# A nanobody against a clostridial DUF1858 protein

A binder for a surface that mixes greasy and charged groups has to cover the hydrocarbon without leaving polar atoms cut off from both water and a partner. That was the problem posed by this DUF1858 domain-containing protein from Clostridia, where the site consisted of a loop and its neighbouring helices. Every structure here was computed, and changes in binding were judged from those predictions, with nothing measured at the bench.

Target sequence: MLIQSNMTLLSIVGEYPQTESVFREYDDVVGDCLLCKNLFDTVEFVSKEYPIDEEDLLCKLNEAVEKDVPQDF

Starting nanobody (VHH): QVQLVESGGGLVQAGDSLRLSCAASGRTLNLIQSGWFRQAPGKERERVASINNADGRIDYADSVKGRFTISRDNAKRTLYLQMNTLKPEDTAVYYCAAARSISSVYWGQGTQVTVSS

Residues were numbered sequentially along each chain, without an antibody numbering scheme. In the starting model, the target's loop residue Phe40 lay among side chains from the nanobody's framework and all three of its binding loops, the CDRs. The target's Leu10, Val13 and Leu39 offered more nonpolar surface, while its Glu20, Lys37, Asp41 and Glu49 supplied charge. A script chose the mutations, and each variant was built on and compared with the best design so far, called the template.

## CDR3 beside the target's Leu39 and Phe40

S101D altered a CDR3 serine that only grazed the target's Leu39. The mutation was predicted to leave binding about the same and was not kept. The aspartate brushed the target's Cys36 and Leu39, and probably stayed wet enough for its charge to cost little.

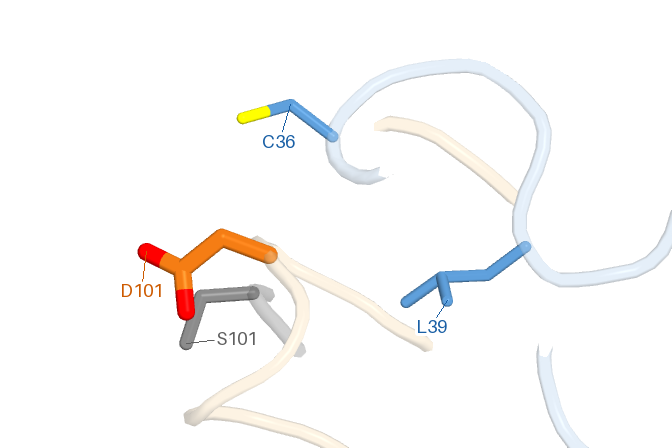
S101D beside the target's Cys36 and Leu39, with the old side chain in gray, the new one in orange and target residues in blue. In every panel, a dashed line is a polar contact in that particular model; the text counts only contacts that most of the models share.

Next door, I102F replaced an isoleucine that rested against the target's Val13, Glu20 and Leu39. This was predicted to weaken binding, so the isoleucine stayed. The ring reached the target's Leu35 and retained Glu20 and Leu39 but gave up Val13, while the binder's Val105 parted from the target's Leu10. A large, rigid ring may have fitted poorly against these helices.

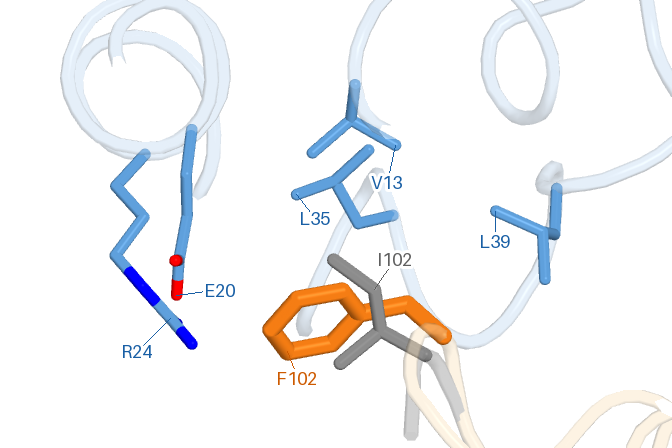
I102F among the target's Val13, Glu20, Arg24, Leu35 and Leu39.

A99S added a hydroxyl to a CDR3 alanine lying against the target's Phe40. It was predicted to strengthen binding, and the variant became the template. Serine still touched that ring, and the binder's Val105 lost the target's Leu10 here too, so that loss was not in itself a mark of harm. The contacts did not explain the gain.

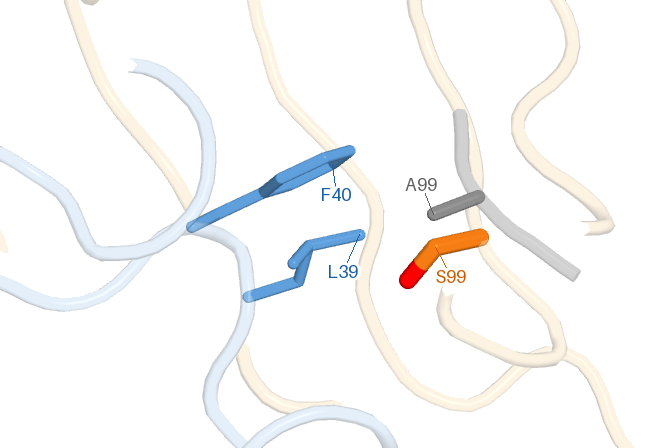
A99S with the target's Leu39 and Phe40.

## CDR1 and CDR3 along the target's Cys36 to Asp41

In CDR1, I32V shortened an isoleucine that leaned on the target's Lys37. Predicted binding hardly moved, and the template stood. Valine made the same contact, suggesting that the extra carbon contributed little.

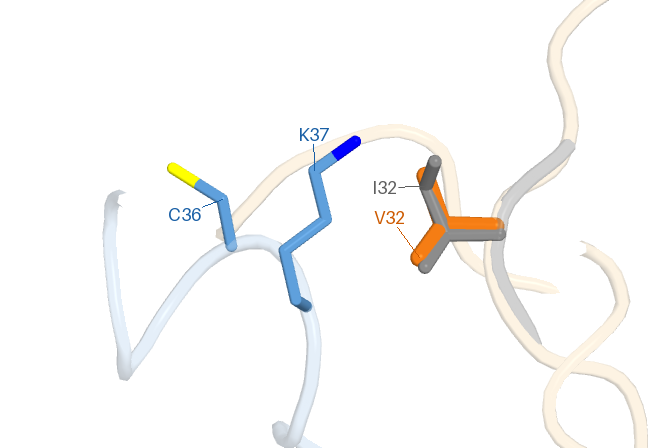
I32V next to the target's Cys36 and Lys37.

Q33M exchanged a CDR1 glutamine that touched the target's Asn38 and Phe40 and formed hydrogen bonds to Asp41 and the backbone of Leu39 and Phe40. The swap was predicted to be harmless but brought no advantage, and glutamine was retained. Methionine lay along the target from Lys37 through Phe40, and the binder's Asn52 gained a hydrogen bond to the backbone of the target's Lys37. These additions plausibly offset the loss of the amide's bonds.

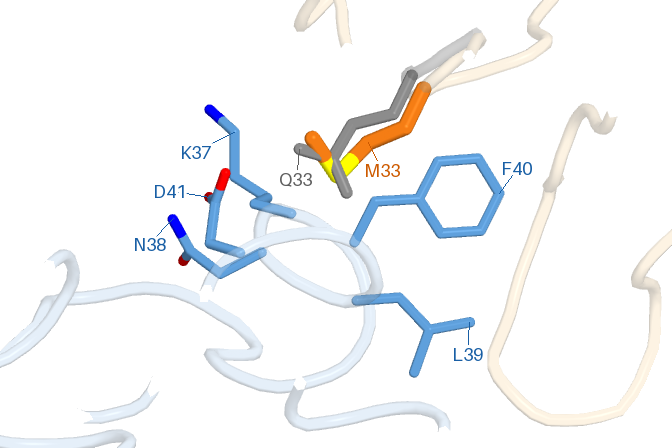
Q33M along the target's Lys37, Asn38, Leu39, Phe40 and Asp41.

S101V returned to the CDR3 serine, which now lightly touched the target's Cys36 and Leu39. Valine was predicted to be harmful and was dropped. It merely skimmed the target's Leu39, although the binder's Ile32 gained contact with the target's Cys36 and the binder's Arg57 paired with the target's Asp41. Since aspartate had been tolerated, this largely exposed position may have preferred a polar side chain, or one without a branch next to the backbone.

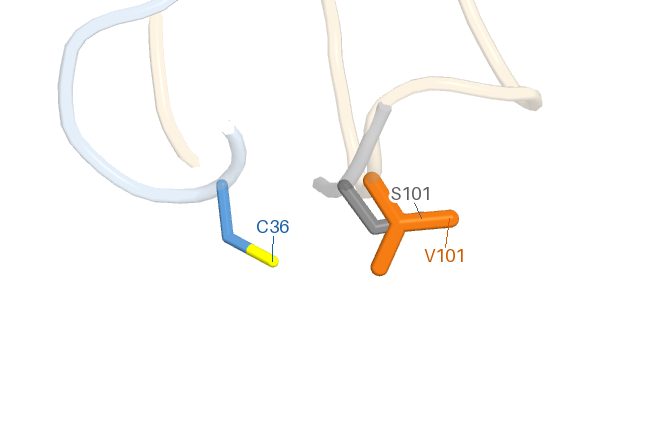
S101V near the target's Cys36.

## The nanobody face opposite the target's Phe40

At the base of CDR3, A97Q put glutamine in place of an alanine in contact with the target's Phe40. It was predicted to weaken binding severely and was rejected. No reliable arrangement of the complex emerged, so the new contacts were unknown. Most likely the longer, polar side chain claimed space that the target's ring needed.

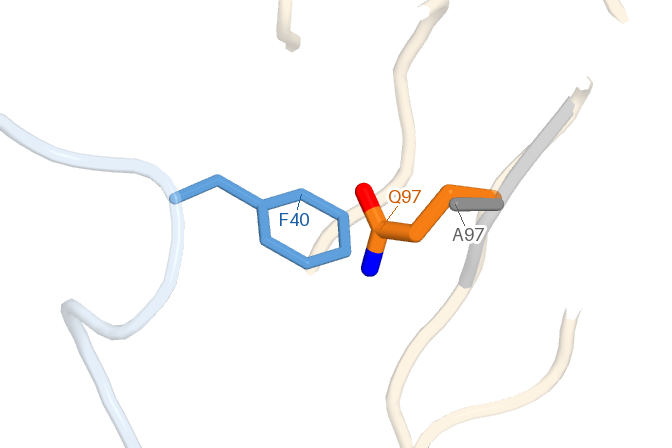
A97Q, laid onto the earlier design's pose, with the target's Phe40.

S50I changed a CDR2 serine that also bordered the target's Phe40. The prediction was for essentially unchanged binding, and serine stayed. Isoleucine maintained the ring contact, the binder's Ile32 reached the target's Cys36, and the target's Asp41 acquired both a salt bridge to the binder's Arg57 and a like-charged neighbour in the binder's Asp59. This side of the ring apparently had room for added bulk without rewarding it.

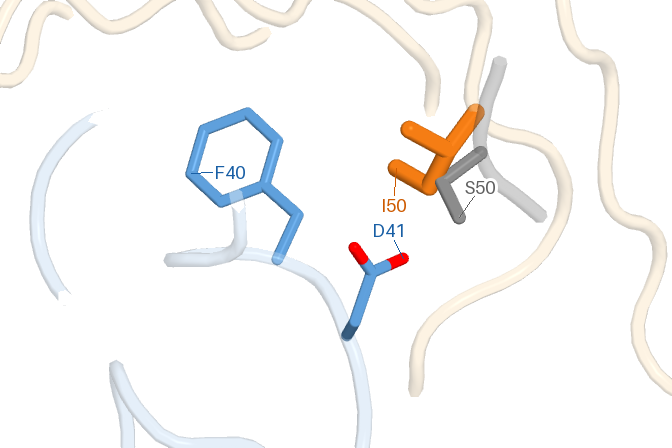
S50I beside the target's Phe40 and Asp41.

## The CDRs across the target's helices and loop

S103R placed arginine at a CDR3 position where serine had no persistent contact with the target. The mutation was predicted to be helpful and joined A99S in the template. Arginine formed a salt bridge with the target's Glu20, while also approaching the positive Arg24 a helical turn away. Its length probably brought the acid within reach, with the attraction outweighing the repulsion.

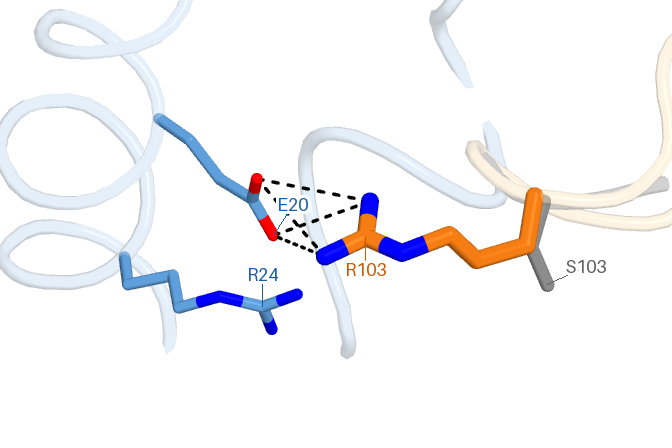
S103R with the target's Glu20 and Arg24.

Q33R + G35I + D55G + I102M altered all three CDRs. The binder's Gln33 had hydrogen-bonded to the target's loop and its Gly35 had grazed the target's Phe40. In CDR2, Asp55 had no regular partner, and in CDR3, Ile102 had rested on the target's Val13 and Glu20. Together the mutations were predicted to be very harmful, and none was kept. The nanobody could not be placed with confidence. Crowding of the target's loop by the larger CDR1 side chains was a reasonable suspicion, but no single mutation could be blamed.

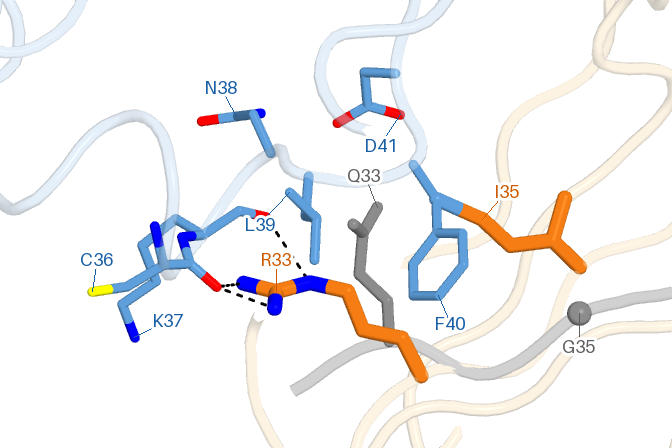
Q33R + G35I with the target's residues from Cys36 through Asp41.

V105T swapped a methyl for a hydroxyl on a CDR3 valine touching the target's Phe40. Binding was predicted to weaken, and valine remained. Threonine still met the ring. The binder's Ile102 traded the target's Val13 for Leu35, and the binder's Ile32 and Asp59 picked up the target's Cys36 and Phe45, respectively. Because valine and threonine are so alike in shape, the likely cost was polarity where hydrocarbon had covered the ring.

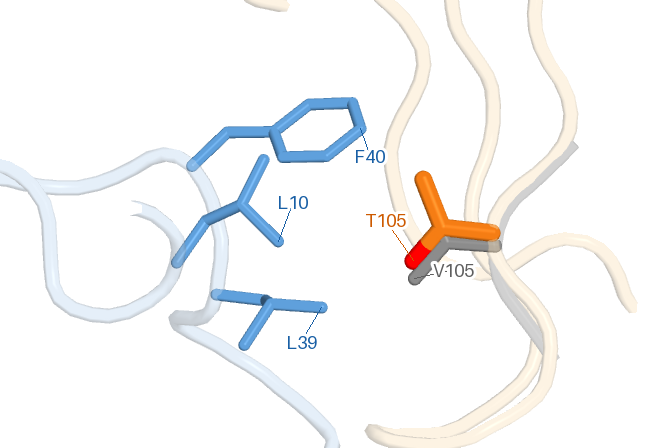
V105T among the target's Leu10, Leu39 and Phe40.

I32V was tried on this newer template, where the CDR1 isoleucine still lay against the target's Lys37. It was predicted to be neutral and was not adopted. Valine held that contact and the binder's Ile102 gained the target's Leu35, evidently a minor adjustment.

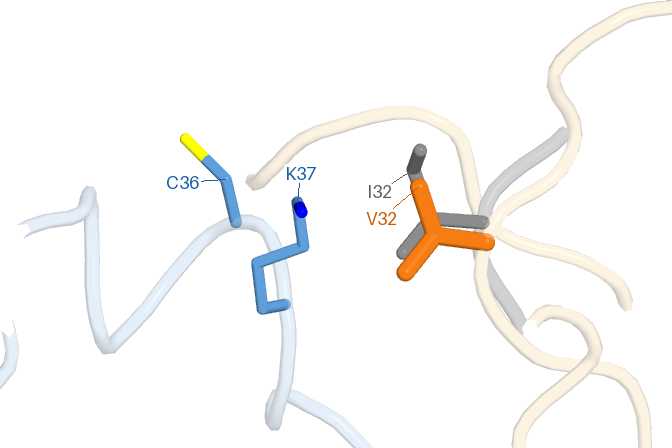
I32V alongside the target's Cys36 and Lys37.

S34M lengthened a CDR1 serine that had only glancing contact with the target's Phe40. It made no appreciable difference to predicted binding, leaving the template as it was. Methionine engaged the ring no more than serine had, perhaps because the side chain pointed away from it.

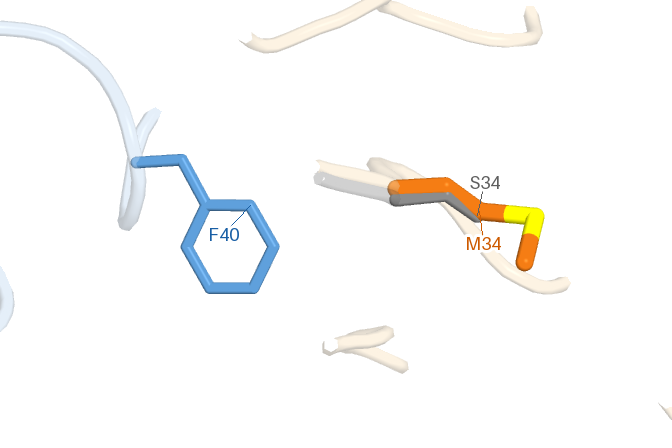
S34M near the target's Phe40.

## The flanks and centre of the site

R57V + I58T + R100K + I102V changed CDR2 and CDR3 together. The binder's Arg57 had lain against the target's Phe45 and formed a salt bridge with the target's Glu49. The binder's Ile58 and Arg100 had no lasting contacts, while its Ile102 touched the target's Val13 and Glu20. The combination was predicted to strengthen binding and became the template.

The new Val57 and Thr58 just brushed the target's Phe45, Lys100 skimmed the target's Cys36, and Val102 settled against the target's Leu39. Elsewhere, the target's Asp41 gained a salt bridge from the binder's Arg47 and a hydrogen bond from the binder's Ser50, which left the target's Phe40. The binder's Asp59 also met the target's Phe45. Better pairing around the target's Asp41 may have repaid the lost salt bridge, though the credit could not be divided among the mutations.

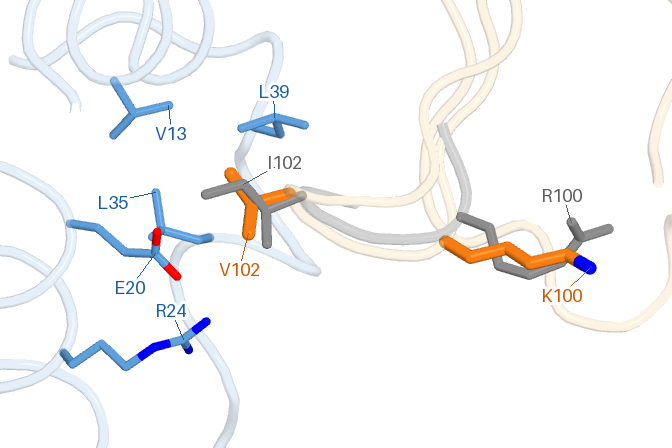
I102V + R100K with the target's Val13, Glu20, Arg24, Leu35 and Leu39.

S99M enlarged the CDR3 serine that sat against the target's Phe40. The change was predicted to be harmful and was discarded. Methionine touched both Leu39 and Phe40 of the target, but the binder's Val102 lost its hold on that leucine, and the salt bridge from the binder's Arg47 to the target's Asp41 disappeared. The longer side chain seemed to gain contact by displacing others.

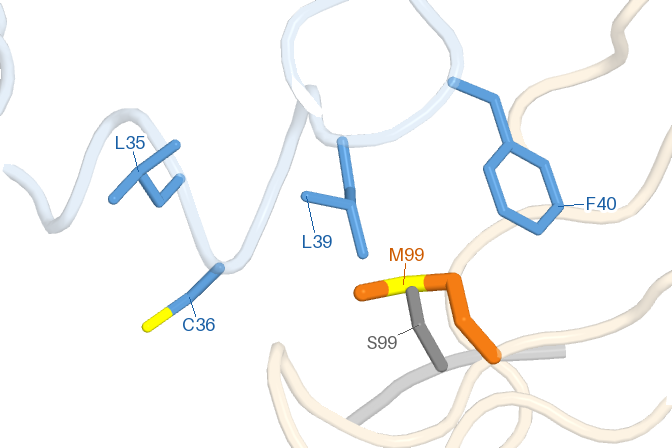
S99M among the target's Leu35, Cys36, Leu39 and Phe40.

I32V came up again, with the CDR1 isoleucine now resting on the target's Cys36. It was predicted to be harmless, without a gain that would change the template. Valine contacted the target's Lys37 instead, and the binder's Val57 sat more firmly on the target's Phe45. Either branched side chain appeared adequate at this edge.

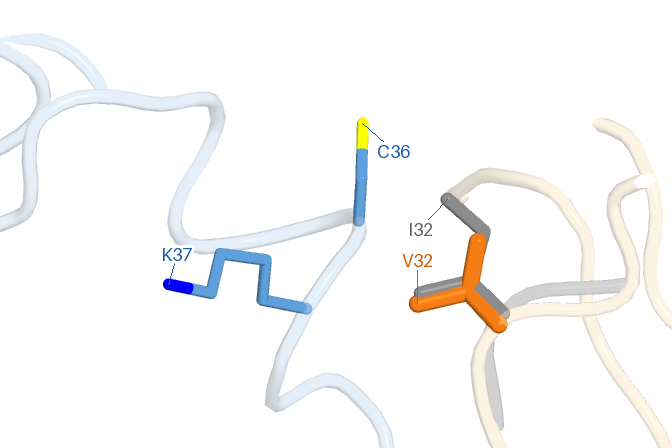
I32V by the target's Cys36 and Lys37.

S99G removed the serine side chain that CDR3 held against the target's Phe40. This was predicted to weaken binding greatly, so serine was kept. Glycine scarcely reached the ring, and the binder's framework Phe37 lost the target's Leu10. A gap beside the ring, a floppier CDR3, or both could have been responsible.

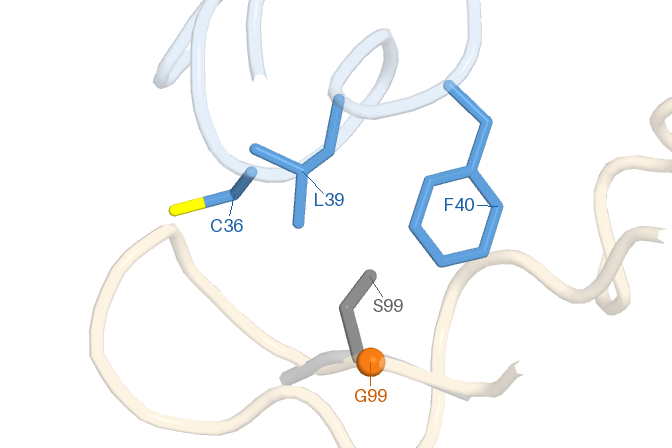
S99G with the target's Cys36, Leu39 and Phe40.

## The interface as a whole

The best design carried R57V + I58T + A99S + R100K + I102V + S103R. It was predicted to bind far better than the starting nanobody, and its interface was modelled with confidence.

Final sequence: QVQLVESGGGLVQAGDSLRLSCAASGRTLNLIQSGWFRQAPGKERERVASINNADGVTDYADSVKGRFTISRDNAKRTLYLQMNTLKPEDTAVYYCAASKSVRSVYWGQGTQVTVSS

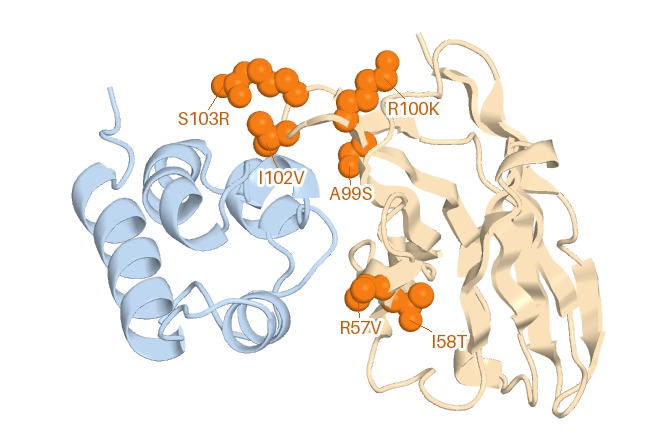
The whole final complex, with the target in pale blue, the binder in pale orange and side chains that differ from the start as orange spheres.

Above all, the predictions favoured a close fit around the target's Phe40, supplied by the binder's Gln33, Phe37, Ala97, Ser99 and Val105. Binder position 97 did far better with alanine than glutamine, and position 105 preferred nonpolar valine to threonine. Position 99 called for a small side chain, with serine ahead of alanine and methionine and far ahead of glycine.

Around that core, the favoured design gave the target's polar groups partners. The binder's Gln33 and Arg47 bonded to the target's loop backbone and, along with the binder's Ser50, to the target's Asp41, although methionine was an acceptable substitute for the glutamine. Arginine at binder position 103 usefully reached the target's Glu20. Framework Phe37 and Trp107 covered the target's Leu10, and a compact aliphatic residue at binder position 102 met the target's Leu39.

Binder positions 32, 34 and 50 tolerated the substitutions tried. The predictions argued against phenylalanine at 102 and valine at 101, and most strongly, among single mutations, against a long side chain at 97 or none at all at 99.